# Mutating a nanobody against a DUF465 domain-containing protein

The target was a small DUF465 domain-containing protein from Pseudomonadota. The nanobody's site spanned two helical stretches, where hydrophobic side chains lay among charged ones, and the loop leading into the first.

Target sequence: MRMNVDTDHPAANEPMPAQMRLSILKDRHRALDRELIDLQLQPLADQLHIRRLKREKLRLRDAIEFLKDEIVPDIDA

Starting nanobody: QVQLQESGGGLEQAGDSLRLSCAASGLTFSSYGMGWFRQAPGKEREFVAYILSDGSGTYYTNSVKGRFTISRDNAKNTVYLQMNSLKPEDTAVYYCARETDIFGLVRGRLTGYWGQGTQVTVSS

Backbone model:
């Protein structure tokens, strides 16, 4: 772990825009969804692992919805 | 855990090209997007480029659009940054990074795994 990244800097010249961050979260959600589909095709898949992944998928959905709400709907790109 | 190793930095002249590489180990590389960031002397670290987990989307800061290209090879667990038409303002330490914290992404903070960095120096 590197300590040089823990500072929250609003002064970063071009921070990751909200639309980009939303795209990243959606990408993670799709990748996790695909992993769950693959695991559920296996009859002896580890059920504890599947539960952890389903929980992470819910956290991603919440984070995506939160970020969408922070992007004001009436502000057009 | 996850280890990231950047390579390919060096001294170049303005207008030259350079290709950076970042090798990743200890993770399911294809499940995560990857980014390049840079820090010039006396300045804060800034975003340069980002690529989605399957390569289907790429993003660039405005000052490098059309000159830099991010790519990845998931079979080799490697992400690349092709840097064309280098300018002296591109001089910086370049870092490869993987975002691992959902809360960090929501709040615009970058927390996660970083490499040691590779120096790129561009003289006029």

All structures and outcomes here were computed from predicted interfaces, not measured. Numbering runs sequentially along each chain, without an antibody scheme, and "the parent" means the best design at that point.

## Step 1: Val106→Ile

In CDR3, Val106 rested against the target's Ala63 and Phe66 and made a backbone hydrogen bond to its Arg21. In the Val106→Ile variant, predicted recognition of the target was about equal to the parent's, so valine stayed. The pose shifted, but isoleucine kept the same partners, suggesting that the patch accepted an extra carbon without rewarding it.

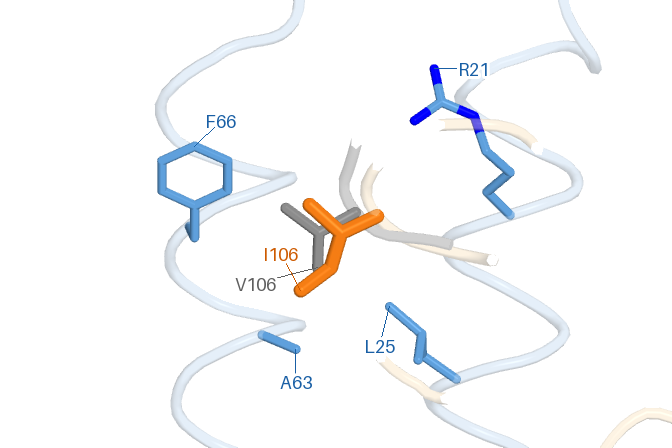
Val106→Ile, with the old side chain in gray, the new one in orange, and target Arg21, Leu25, Ala63 and Phe66 in blue. Here and below, any dashes link polar atoms that lie close in one sampled model; the discussion ignores those that don't recur across predictions.

## Step 2: Leu52→Val

Leu52 in CDR2 lay against target Ile24 and Asp27. The variant's predicted affinity sank below the parent's. No reliable pose emerged, but the shorter valine may have lacked leucine's reach toward the helix.

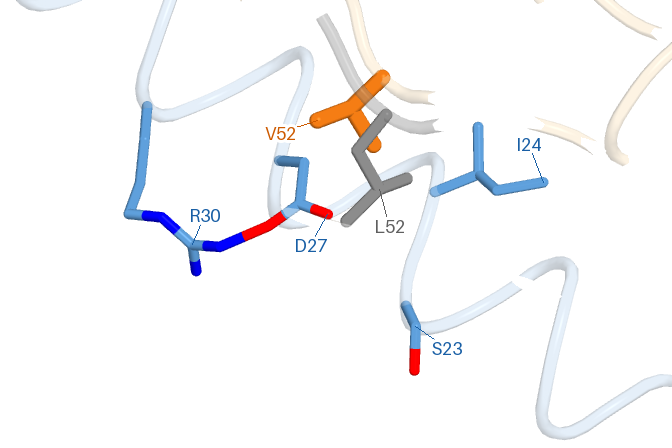
Leu52→Val beside target Ser23, Ile24, Asp27 and Arg30.

## Step 3: Arg107→Gly

Arg107 in CDR3 only grazed target Arg21. The prediction classed Arg107→Gly as affinity-preserving, and the parent was retained. Glycine grazed the same residue, while binder Glu46 came near the like-charged target Glu14. The arginine side chain apparently contributed little.

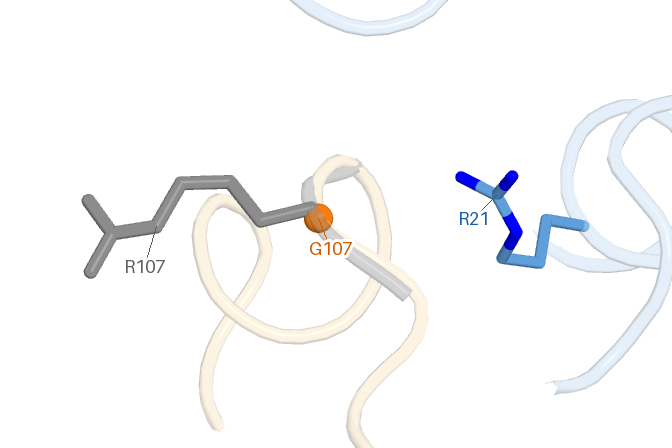
Arg107→Gly beside target Arg21.

## Step 4: Val106→Asn and Arg107→Met

Val106 covered target Ala63 and Phe66, whereas Arg107 hardly reached the target. According to the prediction, the pair made the binder worse at holding on. There was no trustworthy pose. Since position 107 had tolerated losing its side chain, the likelier culprit was the polar asparagine facing a hydrophobic patch, though it was not tested alone.

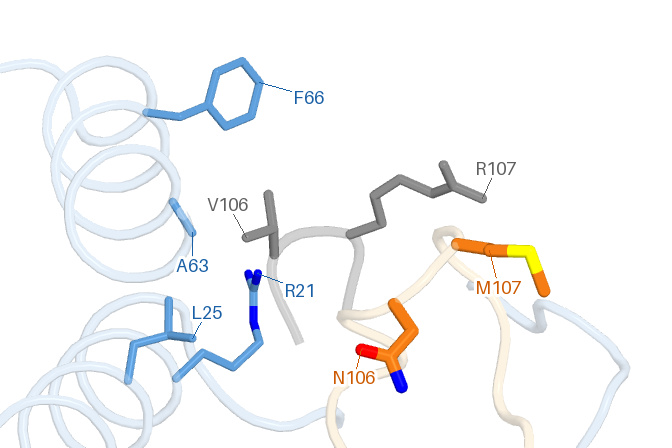
Val106→Asn and Arg107→Met laid onto the parent's pose, with target Arg21, Leu25, Ala63 and Phe66.

## Step 5: Tyr50→Pro and Ser53→Met

In CDR2, Tyr50 leaned on target Met20 and Ile24, and Ser53 formed backbone and side-chain hydrogen bonds with target Asp27. Modelled recognition in this variant was far poorer than in the parent. The complex could not be placed with confidence. Either mutation could have hurt: proline removes the ring and can distort a strand, while methionine lacks serine's hydroxyl.

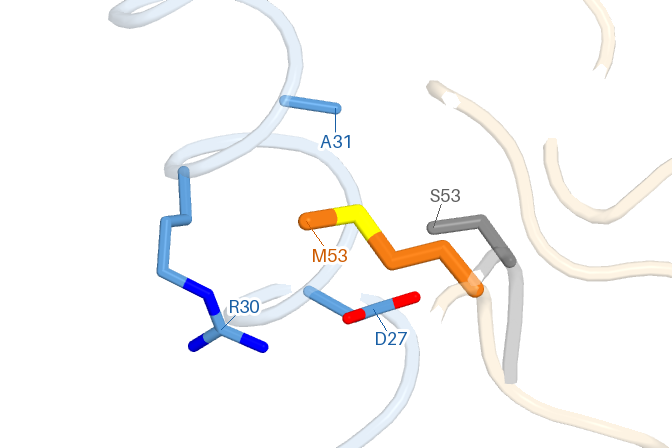
Ser53→Met beside target Asp27, Arg30 and Ala31.

## Step 6: Gly33→Asn and Ile102→Val

Gly33 in CDR1 just brushed target Asp27, and Ile102 in CDR3 sat against target Glu56 and Leu60. Computed affinity fell below the parent's. Without a dependable pose, crowding by asparagine and reduced packing by valine both remained possible causes.

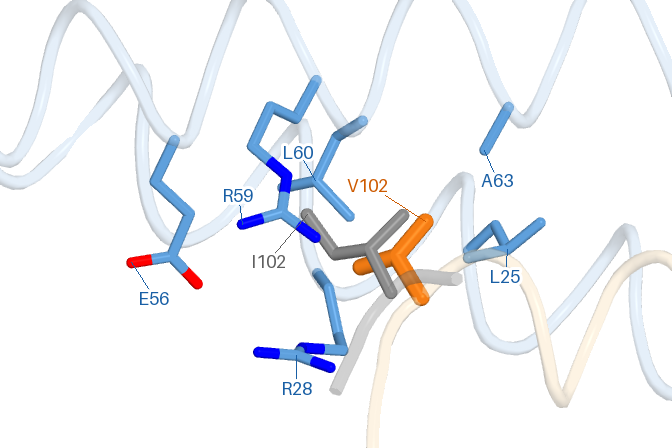
Ile102→Val among target residues including Glu56, Arg59, Leu60 and Ala63.

## Step 7: Ser53→Asn and Tyr59→Met

Ser53 hydrogen-bonded to target Asp27, while Tyr59, also in CDR2, touched target Met20 and hydrogen-bonded to target Ser23. The pair was predicted to be affinity-lowering. Its pose was uncertain. Both mutations removed a hydroxyl used at the interface, so disturbed hydrogen bonding was plausible, but their effects could not be separated.

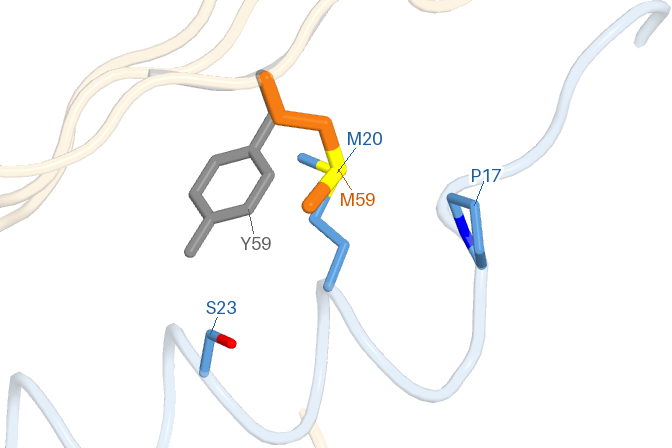
Tyr59→Met laid onto the parent's pose, with target Pro17, Met20 and Ser23.

## Step 8: Leu52→Asn and Arg107→Asp

Leu52 contacted target Ile24 and Asp27, and Arg107 skimmed target Arg21. According to the prediction, these mutations loosened the binder's hold. No clear pose resulted. Asparagine is close to leucine in size but polar, so lost hydrophobic contact would fit the earlier valine result. The charge reversal at 107 may also have mattered.

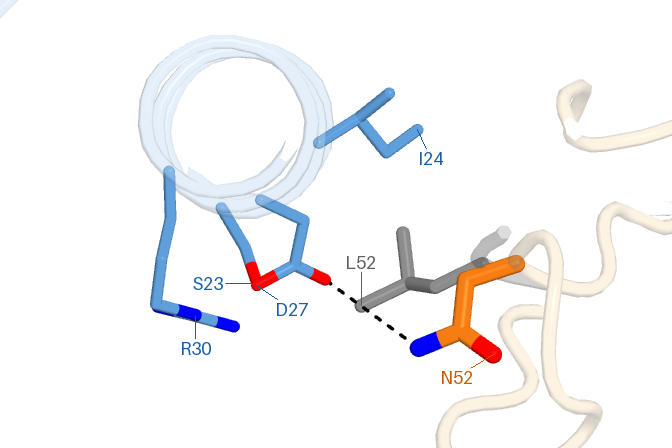
Leu52→Asn beside target Ser23, Ile24, Asp27 and Arg30.

## Step 9: Ile102→Pro

The parent was still the starting design, with Ile102 against target Glu56 and Leu60. In the Ile102→Pro variant, predicted recognition improved, and it became the new parent.

The pose shifted, setting proline against target Arg59, Leu60 and Ala63. Binder Asp101 gained a salt bridge to target Arg59, binder Ser31 a hydrogen bond to target Glu35, and binder Phe37 a contact with target Met16. Binder Tyr59 lost its hydrogen bond to target Ser23. Proline restricts the backbone while offering a nonpolar ring, so it may have held CDR3 in a shape that suited this helix.

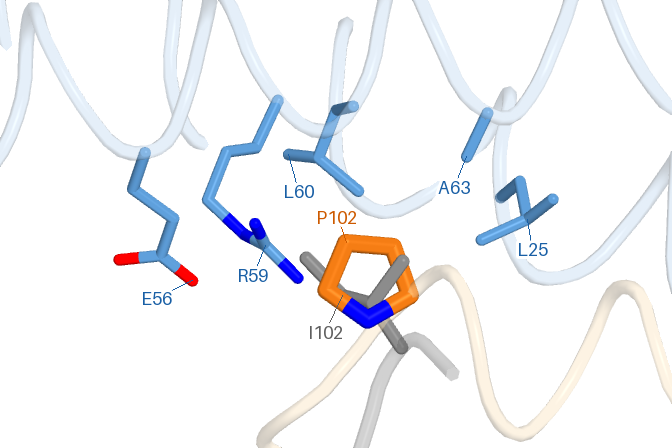
Ile102→Pro with target Leu25, Glu56, Arg59, Leu60 and Ala63.

## Step 10: Leu52→Pro

In the new parent, Leu52 still met target Ile24 and Asp27. The variant's expected affinity dropped far below the parent's. In a shifted pose, proline reached only Asp27, and binder Phe37 left target Met16. Like valine and asparagine, proline probably could not supply leucine's hydrophobic reach, and it may also have strained CDR2.

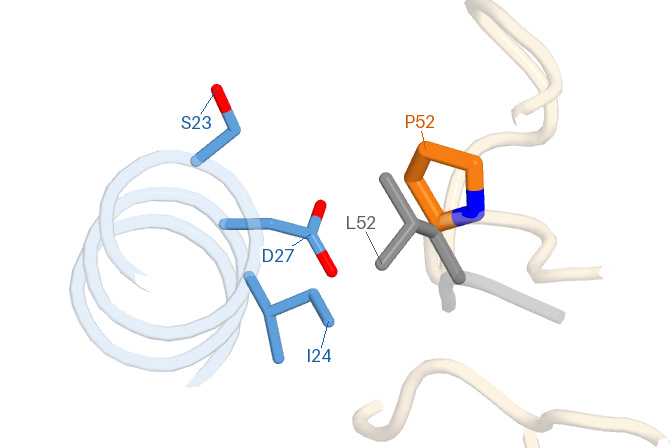
Leu52→Pro beside target Ser23, Ile24 and Asp27.

## Step 11: Ser53→Thr

Ser53 held target Asp27 through backbone and side-chain hydrogen bonds. Ser53→Thr was computed to be affinity-preserving, so serine stayed. Threonine kept that bonding in a shifted pose and added packing against target Asp27 and Ala31. The shared hydroxyl seemed to matter more than the added methyl.

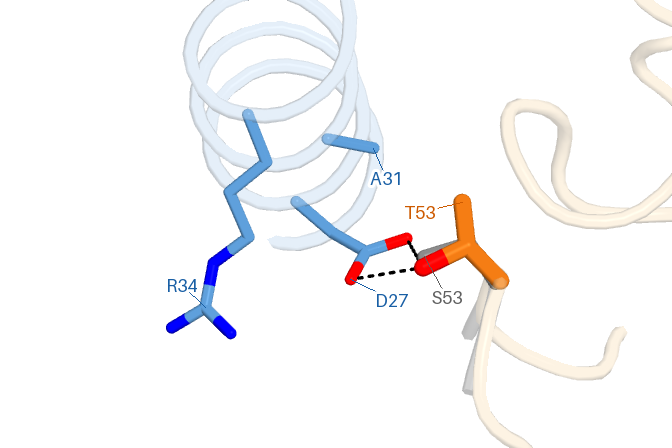
Ser53→Thr beside target Asp27, Ala31 and Arg34.

## Step 12: Leu110→Phe and Thr111→Val

Neither CDR3 residue had a persistent target contact in this parent, although Leu110 had touched target Met16 at the start. According to the prediction, the pair made the binder better at holding the target, and both mutations were carried forward.

As the pose shifted, Phe110 settled on target Met16 and Val111 on target Thr7. Binder Arg45 met target His9, while binder Phe37 and Leu105 gave up their contacts with Met16. Added nonpolar surface probably helped engage the target's N-terminal region, but neither mutation could be credited alone.

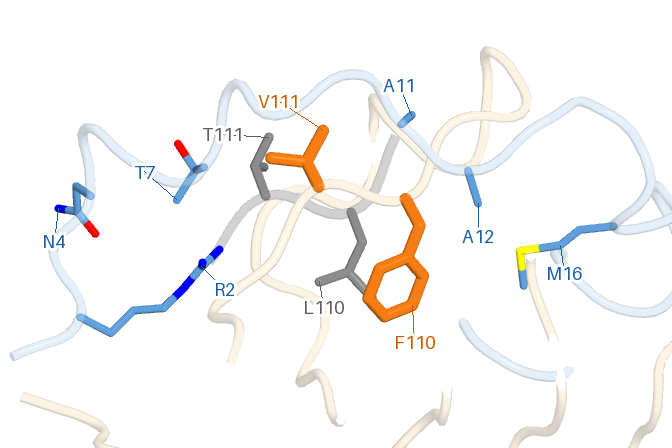
Leu110→Phe and Thr111→Val with target residues including Thr7, Ala11, Ala12 and Met16.

## Step 13: Tyr50→Trp and Tyr59→Asn

Both tyrosines lay against target Met20, and Tyr50 also met target Ile24. Predicted recognition was far poorer than in the parent. No convincing pose was found. Tryptophan may have been too bulky, asparagine too small and polar to cover the methionine, or both.

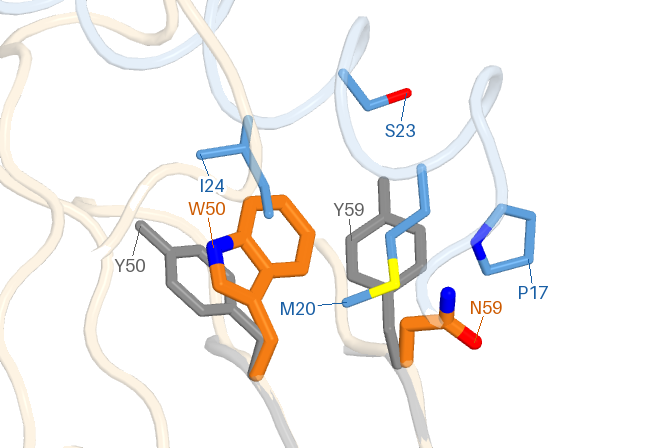
Tyr50→Trp and Tyr59→Asn laid onto the parent's pose, with target Pro17, Met20, Ser23 and Ile24.

## Step 14: Tyr32→Asp

Tyr32 in CDR1 rested against target Arg28. The variant's modelled affinity sank far below the parent's, even though aspartate formed a salt bridge with that arginine.

The pose moved: binder Pro102 traded target Arg59 for Arg28, binder Phe103 lost target Asp62, and binder Leu105 regained target Met16. Charged groups pay a price for shedding water, so the bridge probably did not compensate for the lost ring and rearranged packing.

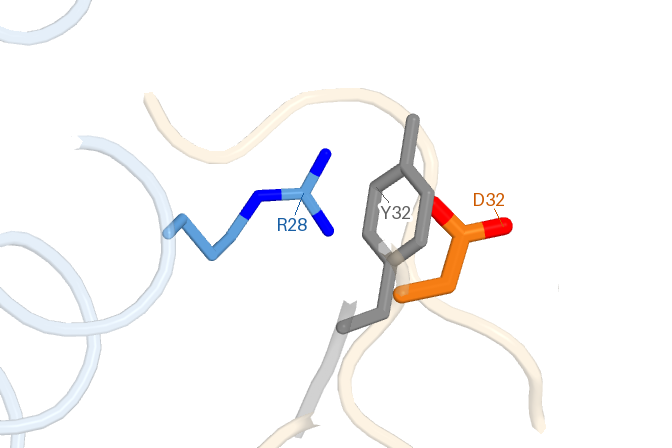
Tyr32→Asp beside target Arg28.

## Step 15: Gly112→Asp

Gly112, late in CDR3, made only glancing contact with target Asp6. The prediction marked Gly112→Asp as affinity-lowering. Aspartate found no stable partner, so the contacts did not explain the loss. Charge repulsion or reduced backbone freedom could have contributed.

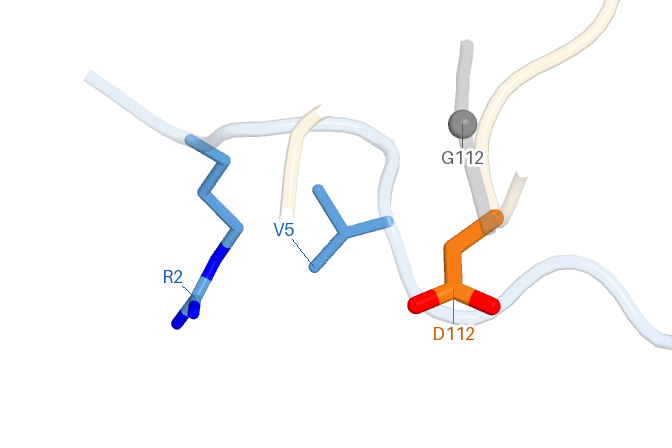
Gly112→Asp with target Arg2 and Val5.

## Step 16: Glu99→Phe and Gly104→Ala

In CDR3, Glu99 formed a salt bridge with target Arg28, and Gly104 had no lasting target contact. According to the prediction, the pair strengthened the binder's hold, and both mutations were kept.

Phe99 nestled among target Ile24, Leu25, Arg28 and Leu60, while Ala104 still had no steady partner. Binder Ser31 gained a hydrogen bond to Arg28. Binder Arg45, Tyr50 and Pro102 lost contact with target His9, Met20 and Arg59, respectively. A ring spanning both helical stretches plausibly outweighed the salt bridge, though alanine may have helped by stiffening the loop.

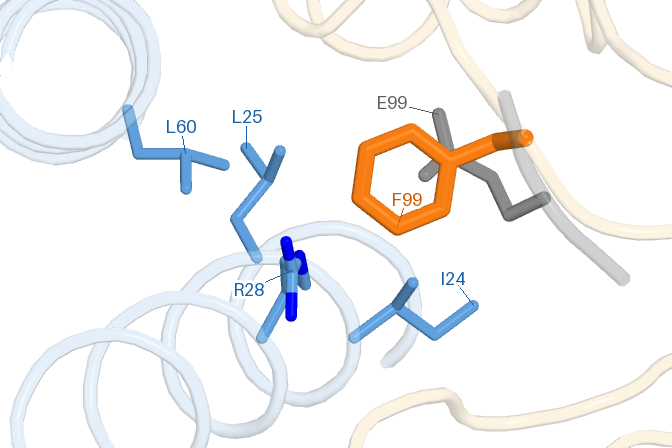
Glu99→Phe with target Ile24, Leu25, Arg28 and Leu60.

## The final design

The best design combined Glu99→Phe, Ile102→Pro, Gly104→Ala, Leu110→Phe and Thr111→Val. It was predicted to be far better than the start, with a confidently modelled interface.

Final nanobody: QVQLQESGGGLEQAGDSLRLSCAASGLTFSSYGMGWFRQAPGKEREFVAYILSDGSGTYYTNSVKGRFTISRDNAKNTVYLQMNSLKPEDTAVYYCARFTDPFALVRGRFVGYWGQGTQVTVSS

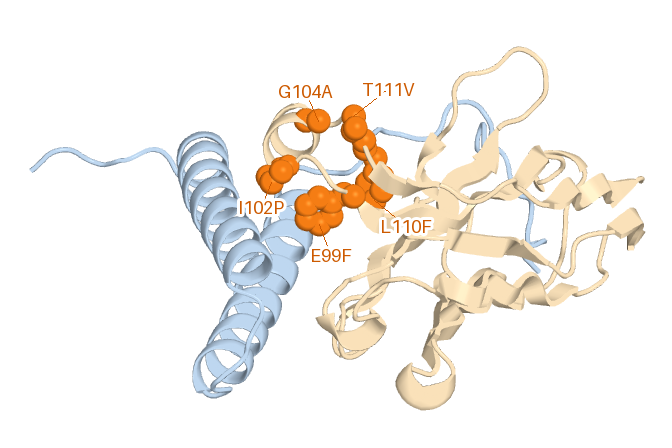
The final complex, with the target in pale blue, the binder in pale orange and the mutated side chains as orange spheres.

## What this target wants from a binder

The predictions favored a largely hydrophobic CDR3 across the helices: Phe99 and Leu105 over target Ile24 and Leu25, Pro102 on target Leu60, and valine or isoleucine at 106 against target Ala63 and Phe66. Backbone hydrogen bonds tied positions 105 and 106 to target Arg21. Only proline's benefit was isolated. Phe99 came with Ala104, and Phe110 with Val111, a pair whose contacts were no longer evident in the final interface.

Elsewhere on the binder, the models preferred Tyr32 against target Arg28, leucine at 52, a small hydroxyl side chain at 53 for target Asp27, and tyrosines at 50 and 59 for target Ile24 and Met20, although those two were only ever mutated in double variants.

They disfavored shortening Leu52, putting proline at 50 or 52, placing polar residues on hydrophobic contacts, and introducing aspartate at 32 or 112. Around target Arg28 in particular, designs offering aromatic packing were predicted to do better than those offering an opposite charge.